# Tuning a nanobody against a LuxR-related regulator

The target is a LuxR C-terminal-related transcriptional regulator from the Rhizobium/Agrobacterium group, possibly a single domain of the full protein. Its site is a helical surface where charged side chains lie beside a valine and a tyrosine. Every structure and every effect on binding described here is a computational prediction, and none has been measured.

Target sequence: MSLKILQIRPKSSGELEEMEPAPTDMSSMSVANELATLTKREKDVLRLIVQGRSAKEAAVDLAVSKRTIEVHRYNAMKKLRAKNTAQIAFRYASQLLASN

Starting nanobody: QVQLQESGGGLVQAGGSLRLSCAASGSTISNYVVDWDRQAPGKQRELVATIFPDDYTSYADSVKGRFTISRDNAKNTVYLQMNSLKPEDTAVYYCNALDPGREEPDGAYWGQGTQVTVSS

This is the structural model for those sequences.
């Protein structure tokens, strides 16, 4: 079910803290625009990688060779200007995992 | 277009080492995904090692820990350092270069191959 609507919560005037801010900033929309530059296969590969799958495991999941996985990952990282998969996970995991 | 020339093969005793070279001309090799493949008589070609333009490397399980792929951009050359060689490593070794910007992995460029023979 259930719909996942990101909630916007007003902040108090002190602005620190609170602790559960809804993602409402331009970064979320910028992330979505950046991910739109990827092909479907590139997104599929990155989604598996941020879930912790190795290239070998992703190859089985997507029924392609490990080399094909590694090429898709390289192309995706180049489009996103990421140096490594940790940057991918940090910047994009939320959006990649939300889009089933 | 890129042209590739392999060298460095030969006869070596088991446990020995050899370094293969894949010299590129006509284009800058660091822009390509470069593979080393091998093919023994009567067997299918096997991917051995890959180096990507960002220096990511990948290896077949059968050679991991013994072989190292590397690139020297000043010499426009990719190397395969092969250590602890076994008779099972006997094969013709080929390099190939693939432009990763293409969405399809066609258009790869191949060298002519270099024979590696490992005797016991």
């Amino acid at each position: 079910m259930s719909l996942k609507i990101l909630q916007i919560r007003p902040k108090s005037s002190g602005e620190l803290e609170e602790m559960e801010p809804a993602p409402t900033d331009m970064s979320s929309m910028s992330v979505a625009n950046e991910l739109a530059t990827l092909t479907k296969r590139e997104k599929d590969v990155l989604r598996l990688i941020v879930q912790g799958r190795s290239a070998k495991e992703a190859a089985v999941d997507l029924a392609v060779s490990k080399r094909t996985i590694e090429v898709h990952r390289y192309n995706a990282m180049k489009k996103l200007r990421a140096k490594n998969t940790a940057q991918i996970a940090f910047r994009y995991a939320s959006q990649l995992l939300a889009s089933n | 277009q890129v042209q590739l020339q392999e060298s460095g093969g030969g006869l070596v005793q088991a446990g020995g080492s050899l370094r293969l070279s894949c010299a590129a001309s006509g284009s800058t090799i660091s822009n390509y995904v470069v593979d080393w493949d091998r093919q023994a008589p009567g067997k299918q070609r096997e991917l051995v090692a890959t180096i990507f333009p960002d220096d990511y490397t990948s290896y077949a399980d059968s050679v991991k820990g013994r072989f190292t792929i590397s690139r020297d951009n000043a010499k426009n050359t990719v190397y395969l350092q092969m250590n602890s060689l076994k008779p099972e490593d006997t094969a013709v070794y080929y390099c190939n270069a693939l432009d990763p910007g293409r969405e399809e992995p066609d258009g790869a460029y191949w060298g002519q191959g270099t024979q590696v023979t490992v005797s016991s």

Residues are numbered sequentially along each chain, without an antibody numbering scheme. At the start, the binder's CDR2 loop lies against target Lys66, Glu70, Val71, Arg73 and Tyr74. Binder Asp35, Leu47 and Leu98 gather around target Arg67, while binder Pro100 reaches target Tyr74 and Asn75.

Each step makes one or two swaps in the incumbent, the best design so far, and is judged against it. Every swap is in the binder.

## Serine 58 to asparagine, glycine 101 to aspartate

Ser58 in CDR2 hydrogen-bonds to target Lys66 and Glu70, while Gly101 in CDR3 grazes target Asn75. What happens when both become larger polar residues?

The variant is a poorer predicted binder, and it has no reliable pose. Asparagine may not fit serine's hydrogen-bonding geometry, but either swap could be responsible.

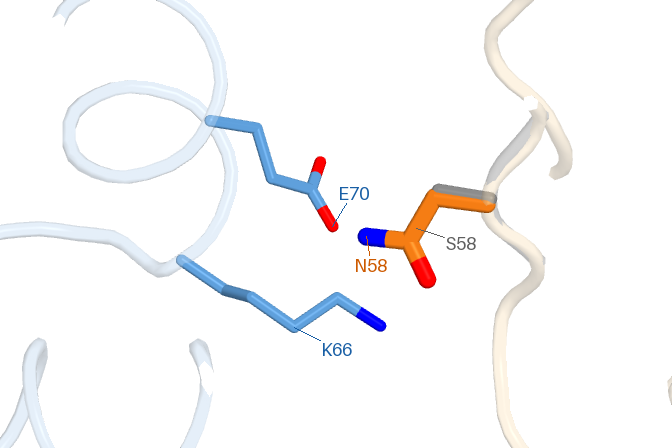
Serine 58 to asparagine on the incumbent's pose, with the old side chain gray, the new one orange, and target Lys66 and Glu70 blue. Throughout, dashed lines are the polar contacts of just the one model drawn; the text goes by what most predictions agree on, which may be fewer bonds.

## Aspartate 54 to phenylalanine

Asp54 in CDR2 rests against target Tyr74. Would an aromatic ring suit that neighbor?

Phenylalanine gives a poorer predicted binder, with no dependable placement on the target. Aromatic rings can stack, but this one may be too bulky for the space.

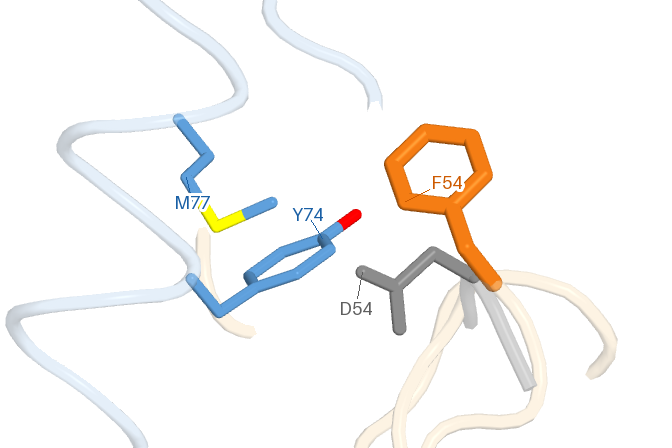
Aspartate 54 to phenylalanine on the incumbent's pose, with target Tyr74 and Met77.

## Tyrosine 56 to asparagine

Tyr56 in CDR2 lies against target Glu70 and Arg73 and hydrogen-bonds to the arginine. Can a smaller polar group do the same work?

The result is a poorer predicted binder whose pose is uncertain. Asparagine can form hydrogen bonds, but it probably lacks the ring's reach and packing surface.

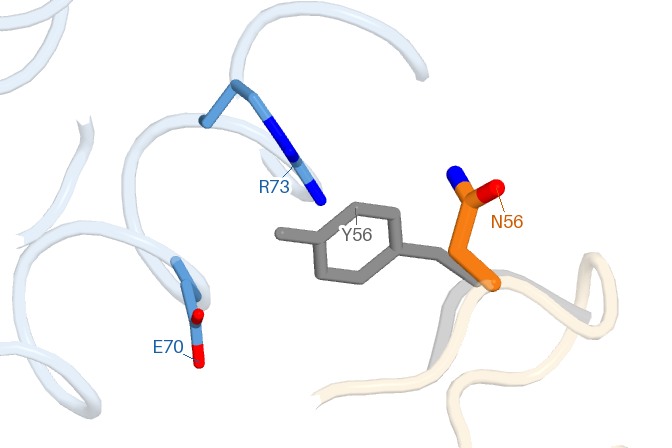
Tyrosine 56 to asparagine on the incumbent's pose, with target Glu70 and Arg73.

## Asparagine 96 to leucine

Asn96, at the base of CDR3, only brushes target Arg67. What does a nonpolar side chain do here?

It makes an about equally good predicted binder, and the incumbent stays. Leu96 has no lasting target contact, the pose shifts, and binder Tyr56 loses its hydrogen bond to target Arg73. That bond alone seems not to be decisive.

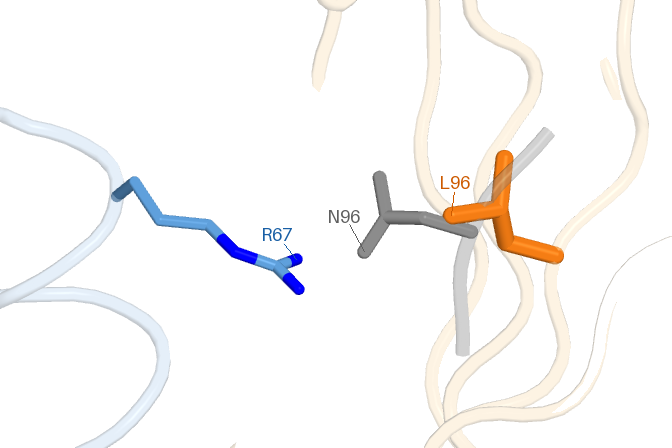
Asparagine 96 to leucine, with target Arg67.

## Tyrosine 56 to serine

Serine keeps a hydroxyl but drops the ring that lies against target Glu70 and Arg73. How does that trade work out?

It yields a poorer predicted binder, without a settled pose. A hydroxyl so close to the backbone presumably cannot reach as tyrosine's does, and the ring's packing is gone too.

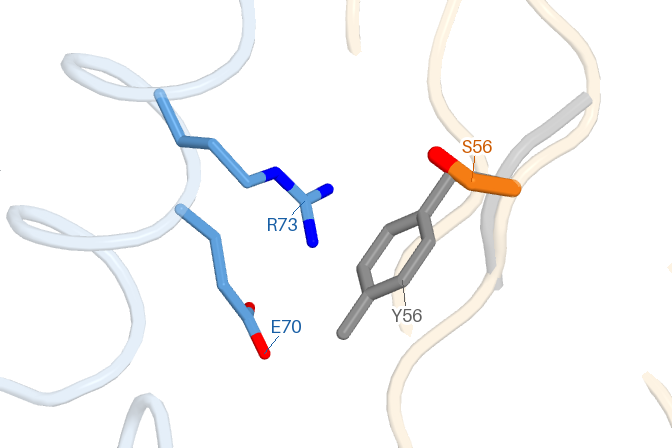
Tyrosine 56 to serine on the incumbent's pose, with target Glu70 and Arg73.

## Serine 58 to threonine

Threonine retains the hydroxyl that Ser58 offers to target Lys66 and Glu70, and adds a methyl group. What difference does that make?

Even this small swap produces a poorer predicted binder with no trustworthy pose. The branch may crowd the site or turn the hydroxyl away from its partners.

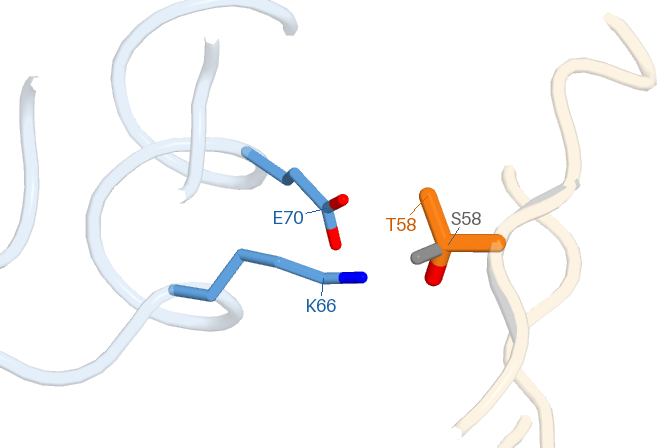
Serine 58 to threonine on the incumbent's pose, with target Lys66 and Glu70.

## Aspartate 54 to phenylalanine, serine 58 to isoleucine

Asp54 touches target Tyr74, and Ser58 bonds to target Lys66 and Glu70. How does CDR2 fare with both made hydrophobic?

This design is a poorer predicted binder and cannot be placed with confidence. Isoleucine has no hydroxyl for the charged pair, but phenylalanine was already unfavorable alone, so isoleucine's share is unknown.

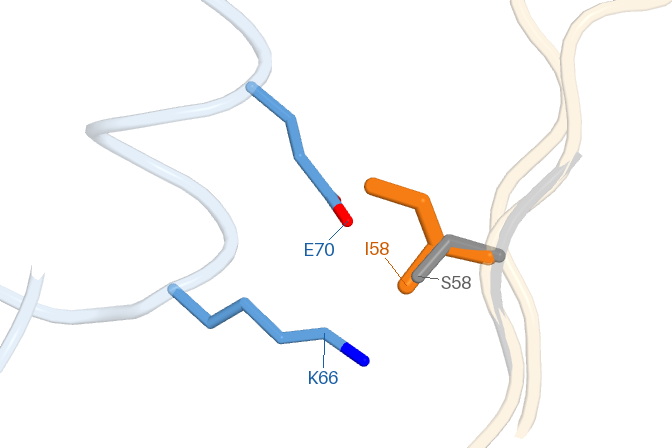
Serine 58 to isoleucine on the incumbent's pose, with target Lys66 and Glu70.

## Aspartate 35 to tryptophan, phenylalanine 52 to arginine

Asp35 in CDR1 forms a salt bridge with target Arg67. Phe52 in CDR2 covers target Glu70, Val71 and Tyr74. What if the charged position turns aromatic and the aromatic one charged?

Together the swaps make a poorer predicted binder, with no reliable pose. Tryptophan cannot form the salt bridge, and arginine brings charge to a partly nonpolar patch. Either could account for the loss.

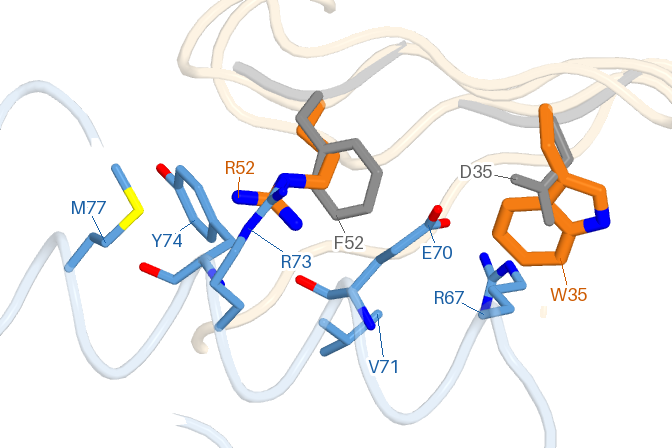
Aspartate 35 to tryptophan and phenylalanine 52 to arginine on the incumbent's pose, with target residues including Arg67, Glu70, Val71 and Tyr74.

## Aspartate 54 to asparagine, proline 105 to leucine

Asp54 leans on target Tyr74, while Pro105 in CDR3 makes no consistent contact. What follows from neutralizing one and making the other larger and more flexible?

The pair gives a better predicted binder, which becomes the incumbent. Asn54 still meets Tyr74, and Leu105 now rests on target Val71. The pose shifts, bringing binder Lys64 near the like-charged target Lys66. The new hydrophobic contact plausibly helps, though this step cannot separate the swaps.

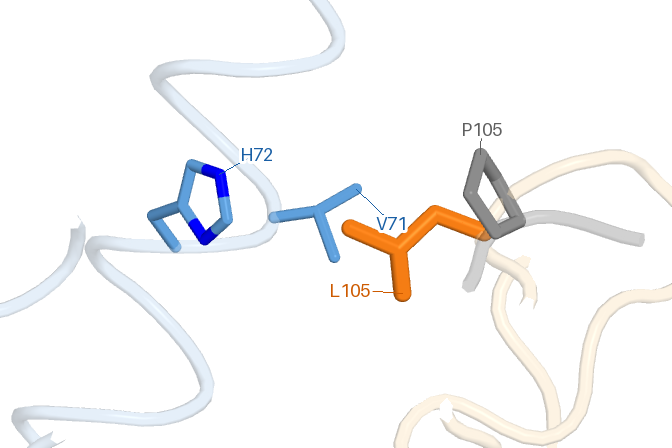
Proline 105 to leucine, with target Val71 and His72.

## Aspartate 35 to glutamate, leucine 98 to tryptophan

Asp35 holds its salt bridge to target Arg67, which Leu98 in CDR3 now touches only lightly. How do two larger side chains behave around that arginine?

They make a far poorer predicted binder, lacking a dependable pose. Glutamate keeps the charge but may misplace it, and tryptophan may crowd the same space.

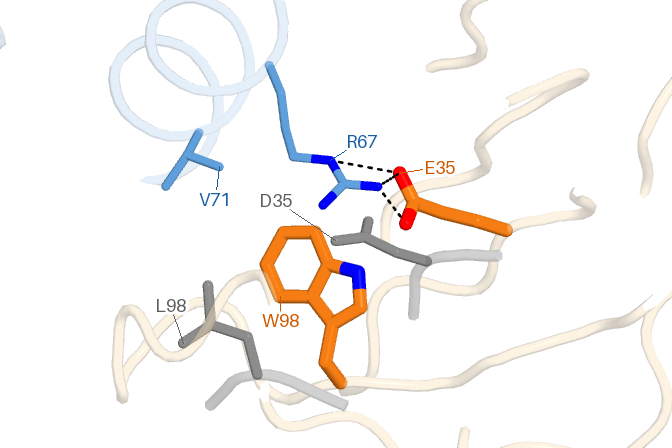
Aspartate 35 to glutamate and leucine 98 to tryptophan, with target Arg67 and Val71.

## Alanine 108 to glycine

Ala108 in CDR3 has no sustained contact with the target. What does removing its methyl group do?

The glycine version is a better predicted binder and takes over as incumbent. Gly108 makes no steady contact either, so contacts do not explain the gain. Added backbone freedom may help the loop settle.

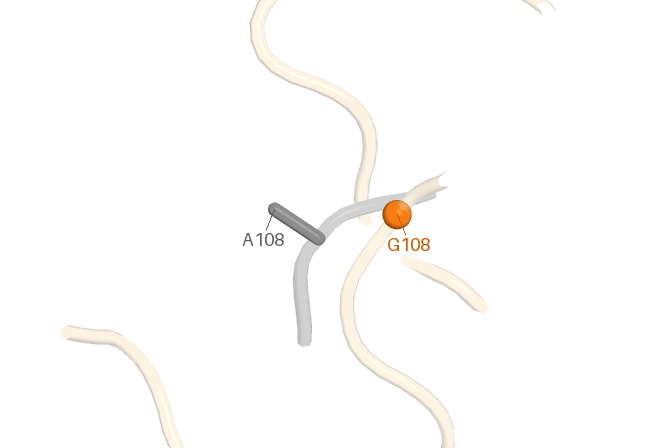
Alanine 108 to glycine, with no target residue near enough to draw.

## Asparagine 54 to aspartate

Asn54 sits against target Tyr74. What happens when the original aspartate returns, with Leu105 and Gly108 in place?

The reversal gives a far poorer predicted binder and an uncertain pose. This isolates the value of Asn54 in the present design. The two side chains are similar in size, so the neutral amide probably suits the shifted pose better than a negative charge, although the starting design accommodated aspartate.

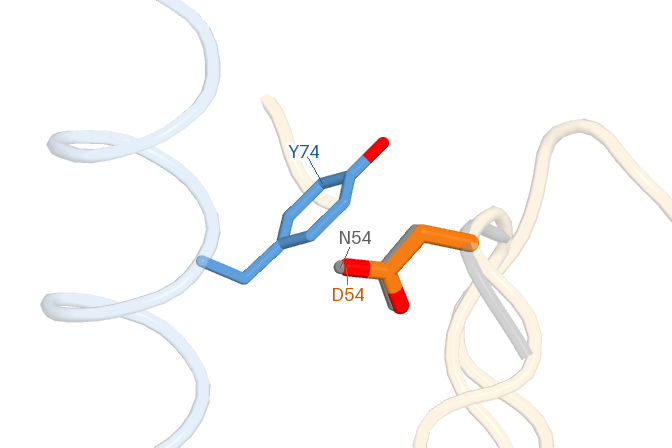
Asparagine 54 to aspartate on the incumbent's pose, with target Tyr74.

## Glycine 101 to serine, aspartate 106 to glutamine

Neither of these CDR3 residues keeps a steady contact in the incumbent. What comes of putting neutral polar side chains at both?

A better predicted binder emerges, and both swaps are kept. Ser101 grazes target Asn75, and Gln106 grazes target Thr68. Such light contacts explain little, and neither swap can be credited alone.

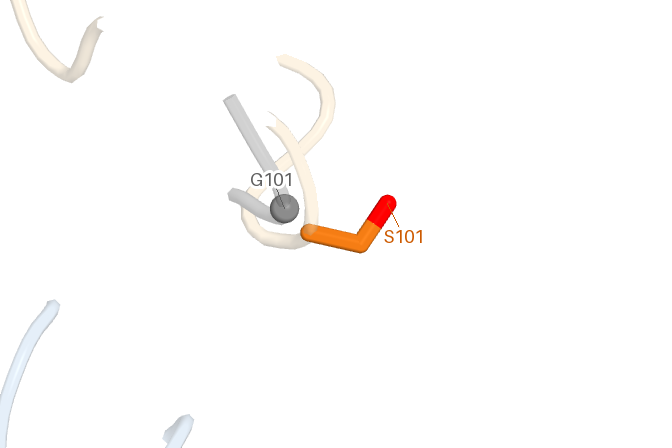
Glycine 101 to serine, with no target residue near enough to draw.

## Proline 100 to leucine

Pro100 in CDR3 presses on target Tyr74, and its backbone hydrogen-bonds to target Asn75. How does leucine compare?

Leucine makes a poorer predicted binder. It contacts target Val71 as well as Tyr74, and the backbone of binder Tyr59 gains a hydrogen bond to target Lys66, but the bond to Asn75 disappears. Proline's rigid ring probably holds the loop in position for that bond.

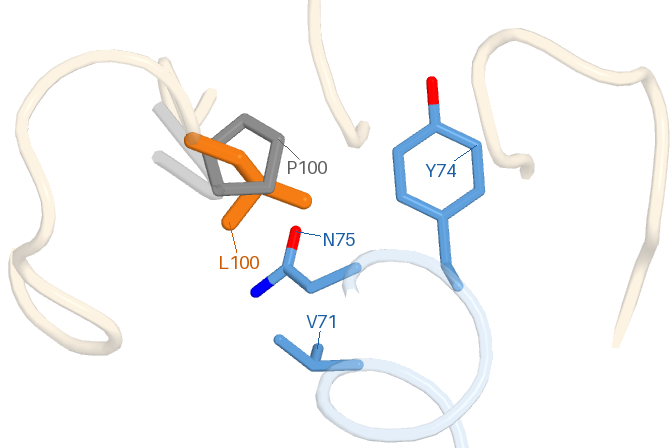
Proline 100 to leucine, with target Val71, Tyr74 and Asn75.

## Phenylalanine 52 to alanine, tyrosine 56 to phenylalanine

Phe52 spans target Glu70, Val71 and Tyr74. Tyr56 now hydrogen-bonds to target Glu70 and Arg73 and lies against the glutamate. What happens when one loses its ring and the other its hydroxyl?

The outcome is a far poorer predicted binder, with no settled pose. Lost packing and lost hydrogen bonds are both plausible causes, and the step cannot tell them apart.

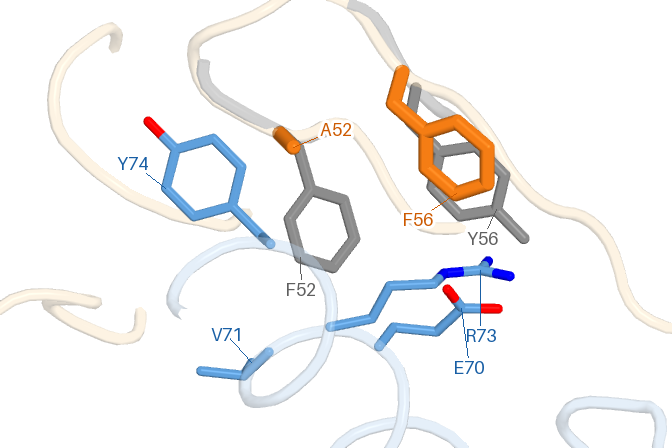
Phenylalanine 52 to alanine and tyrosine 56 to phenylalanine, with target Glu70, Val71, Arg73 and Tyr74.

## Leucine 98 to threonine

Leu98 just skims target Arg67. How does a smaller, polar residue fare there?

With threonine the design is a better predicted binder, and it replaces the incumbent. Thr98 hydrogen-bonds to Arg67, and the backbone of binder Tyr59 bonds to target Lys66. A hydroxyl likely suits the arginine's charged end better than a hydrocarbon does.

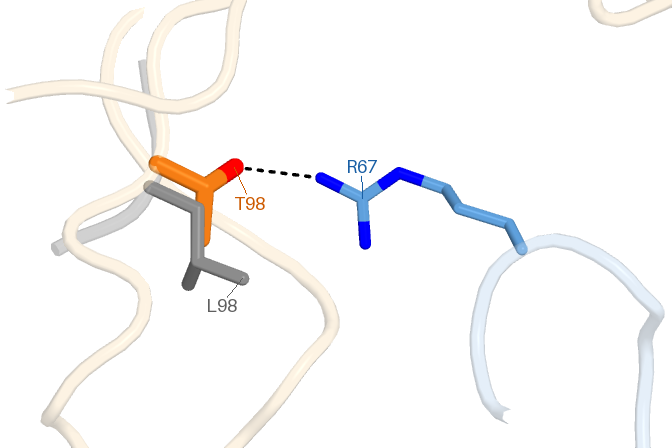
Leucine 98 to threonine, with target Arg67.

## Tyrosine 56 to valine

Tyr56 still bonds to target Glu70 and Arg73 and rests on the glutamate. What does a compact hydrophobic residue offer instead?

Valine leaves a poorer predicted binder and keeps no regular contact with the target. Like asparagine and serine, it seems too short to replace tyrosine.

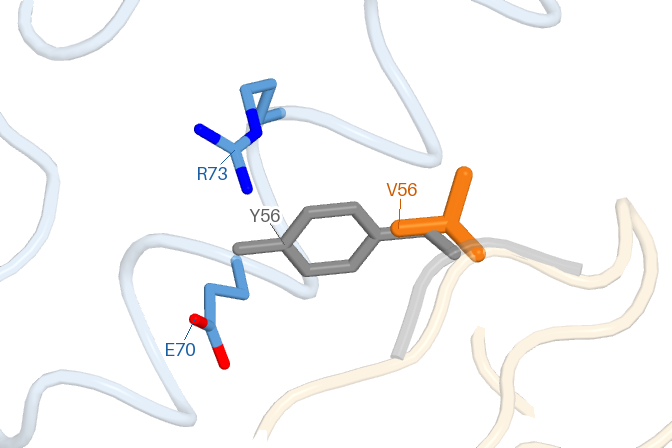
Tyrosine 56 to valine, with target Glu70 and Arg73.

## Serine 58 to glutamate

Ser58 bridges target Lys66 and Glu70 with hydrogen bonds. How does a negative charge do beside that pair?

The variant is a far poorer predicted binder, and its pose is unreliable. Glutamate could attract Lys66, but it probably repels Glu70 and overfills a spot where even threonine is unfavorable.

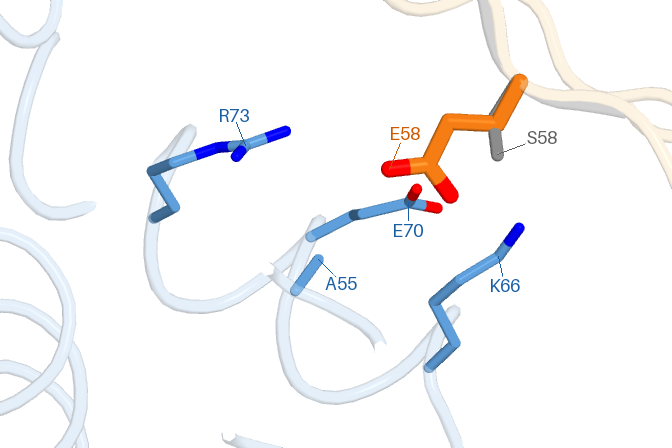
Serine 58 to glutamate on the incumbent's pose, with target Ala55, Lys66, Glu70 and Arg73.

## The resulting design

The best design overall comes from the leucine 98 to threonine step and carries Asn54, Thr98, Ser101, Leu105, Gln106 and Gly108. It is a far better predicted binder than the start, and its interface is modelled with confidence.

Final nanobody: QVQLQESGGGLVQAGGSLRLSCAASGSTISNYVVDWDRQAPGKQRELVATIFPNDYTSYADSVKGRFTISRDNAKNTVYLQMNSLKPEDTAVYYCNATDPSREELQGGYWGQGTQVTVSS

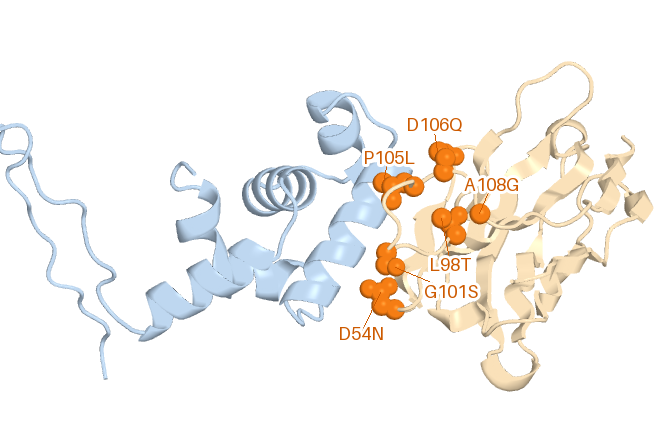
The whole final complex, with the target pale blue, the binder pale orange, and side chains that differ from the start as orange spheres.

## What this target wants from a binder

Around the target's charged residues, the predictions favor precisely placed polar groups. Binder Ser58 suits target Lys66 and Glu70, and the long, hydroxyl-tipped Tyr56 suits Glu70 and Arg73. Target Arg67 takes a salt bridge from binder Asp35, a hydrogen bond from Thr98 and packing from Leu47. At the edge, binder Asp61 forms a salt bridge with target Lys56.

Around target Val71 and Tyr74, the predictions favor fitted, uncharged side chains: aromatic Phe52, rigid Pro53 and Pro100, and the small amide of Asn54. Binder Leu105 covers target Thr68, Val71 and His72 while its backbone bonds to Arg67. Asp35, Phe52 and Leu105 were never changed alone, so their individual roles are inferred from contacts, while Gly108 is favored without any steady contact.

The predictions argue against enlarging position 58, shortening Tyr56, putting bulk or negative charge at 54, trading Pro100 for leucine, or enlarging both 35 and 98 around target Arg67.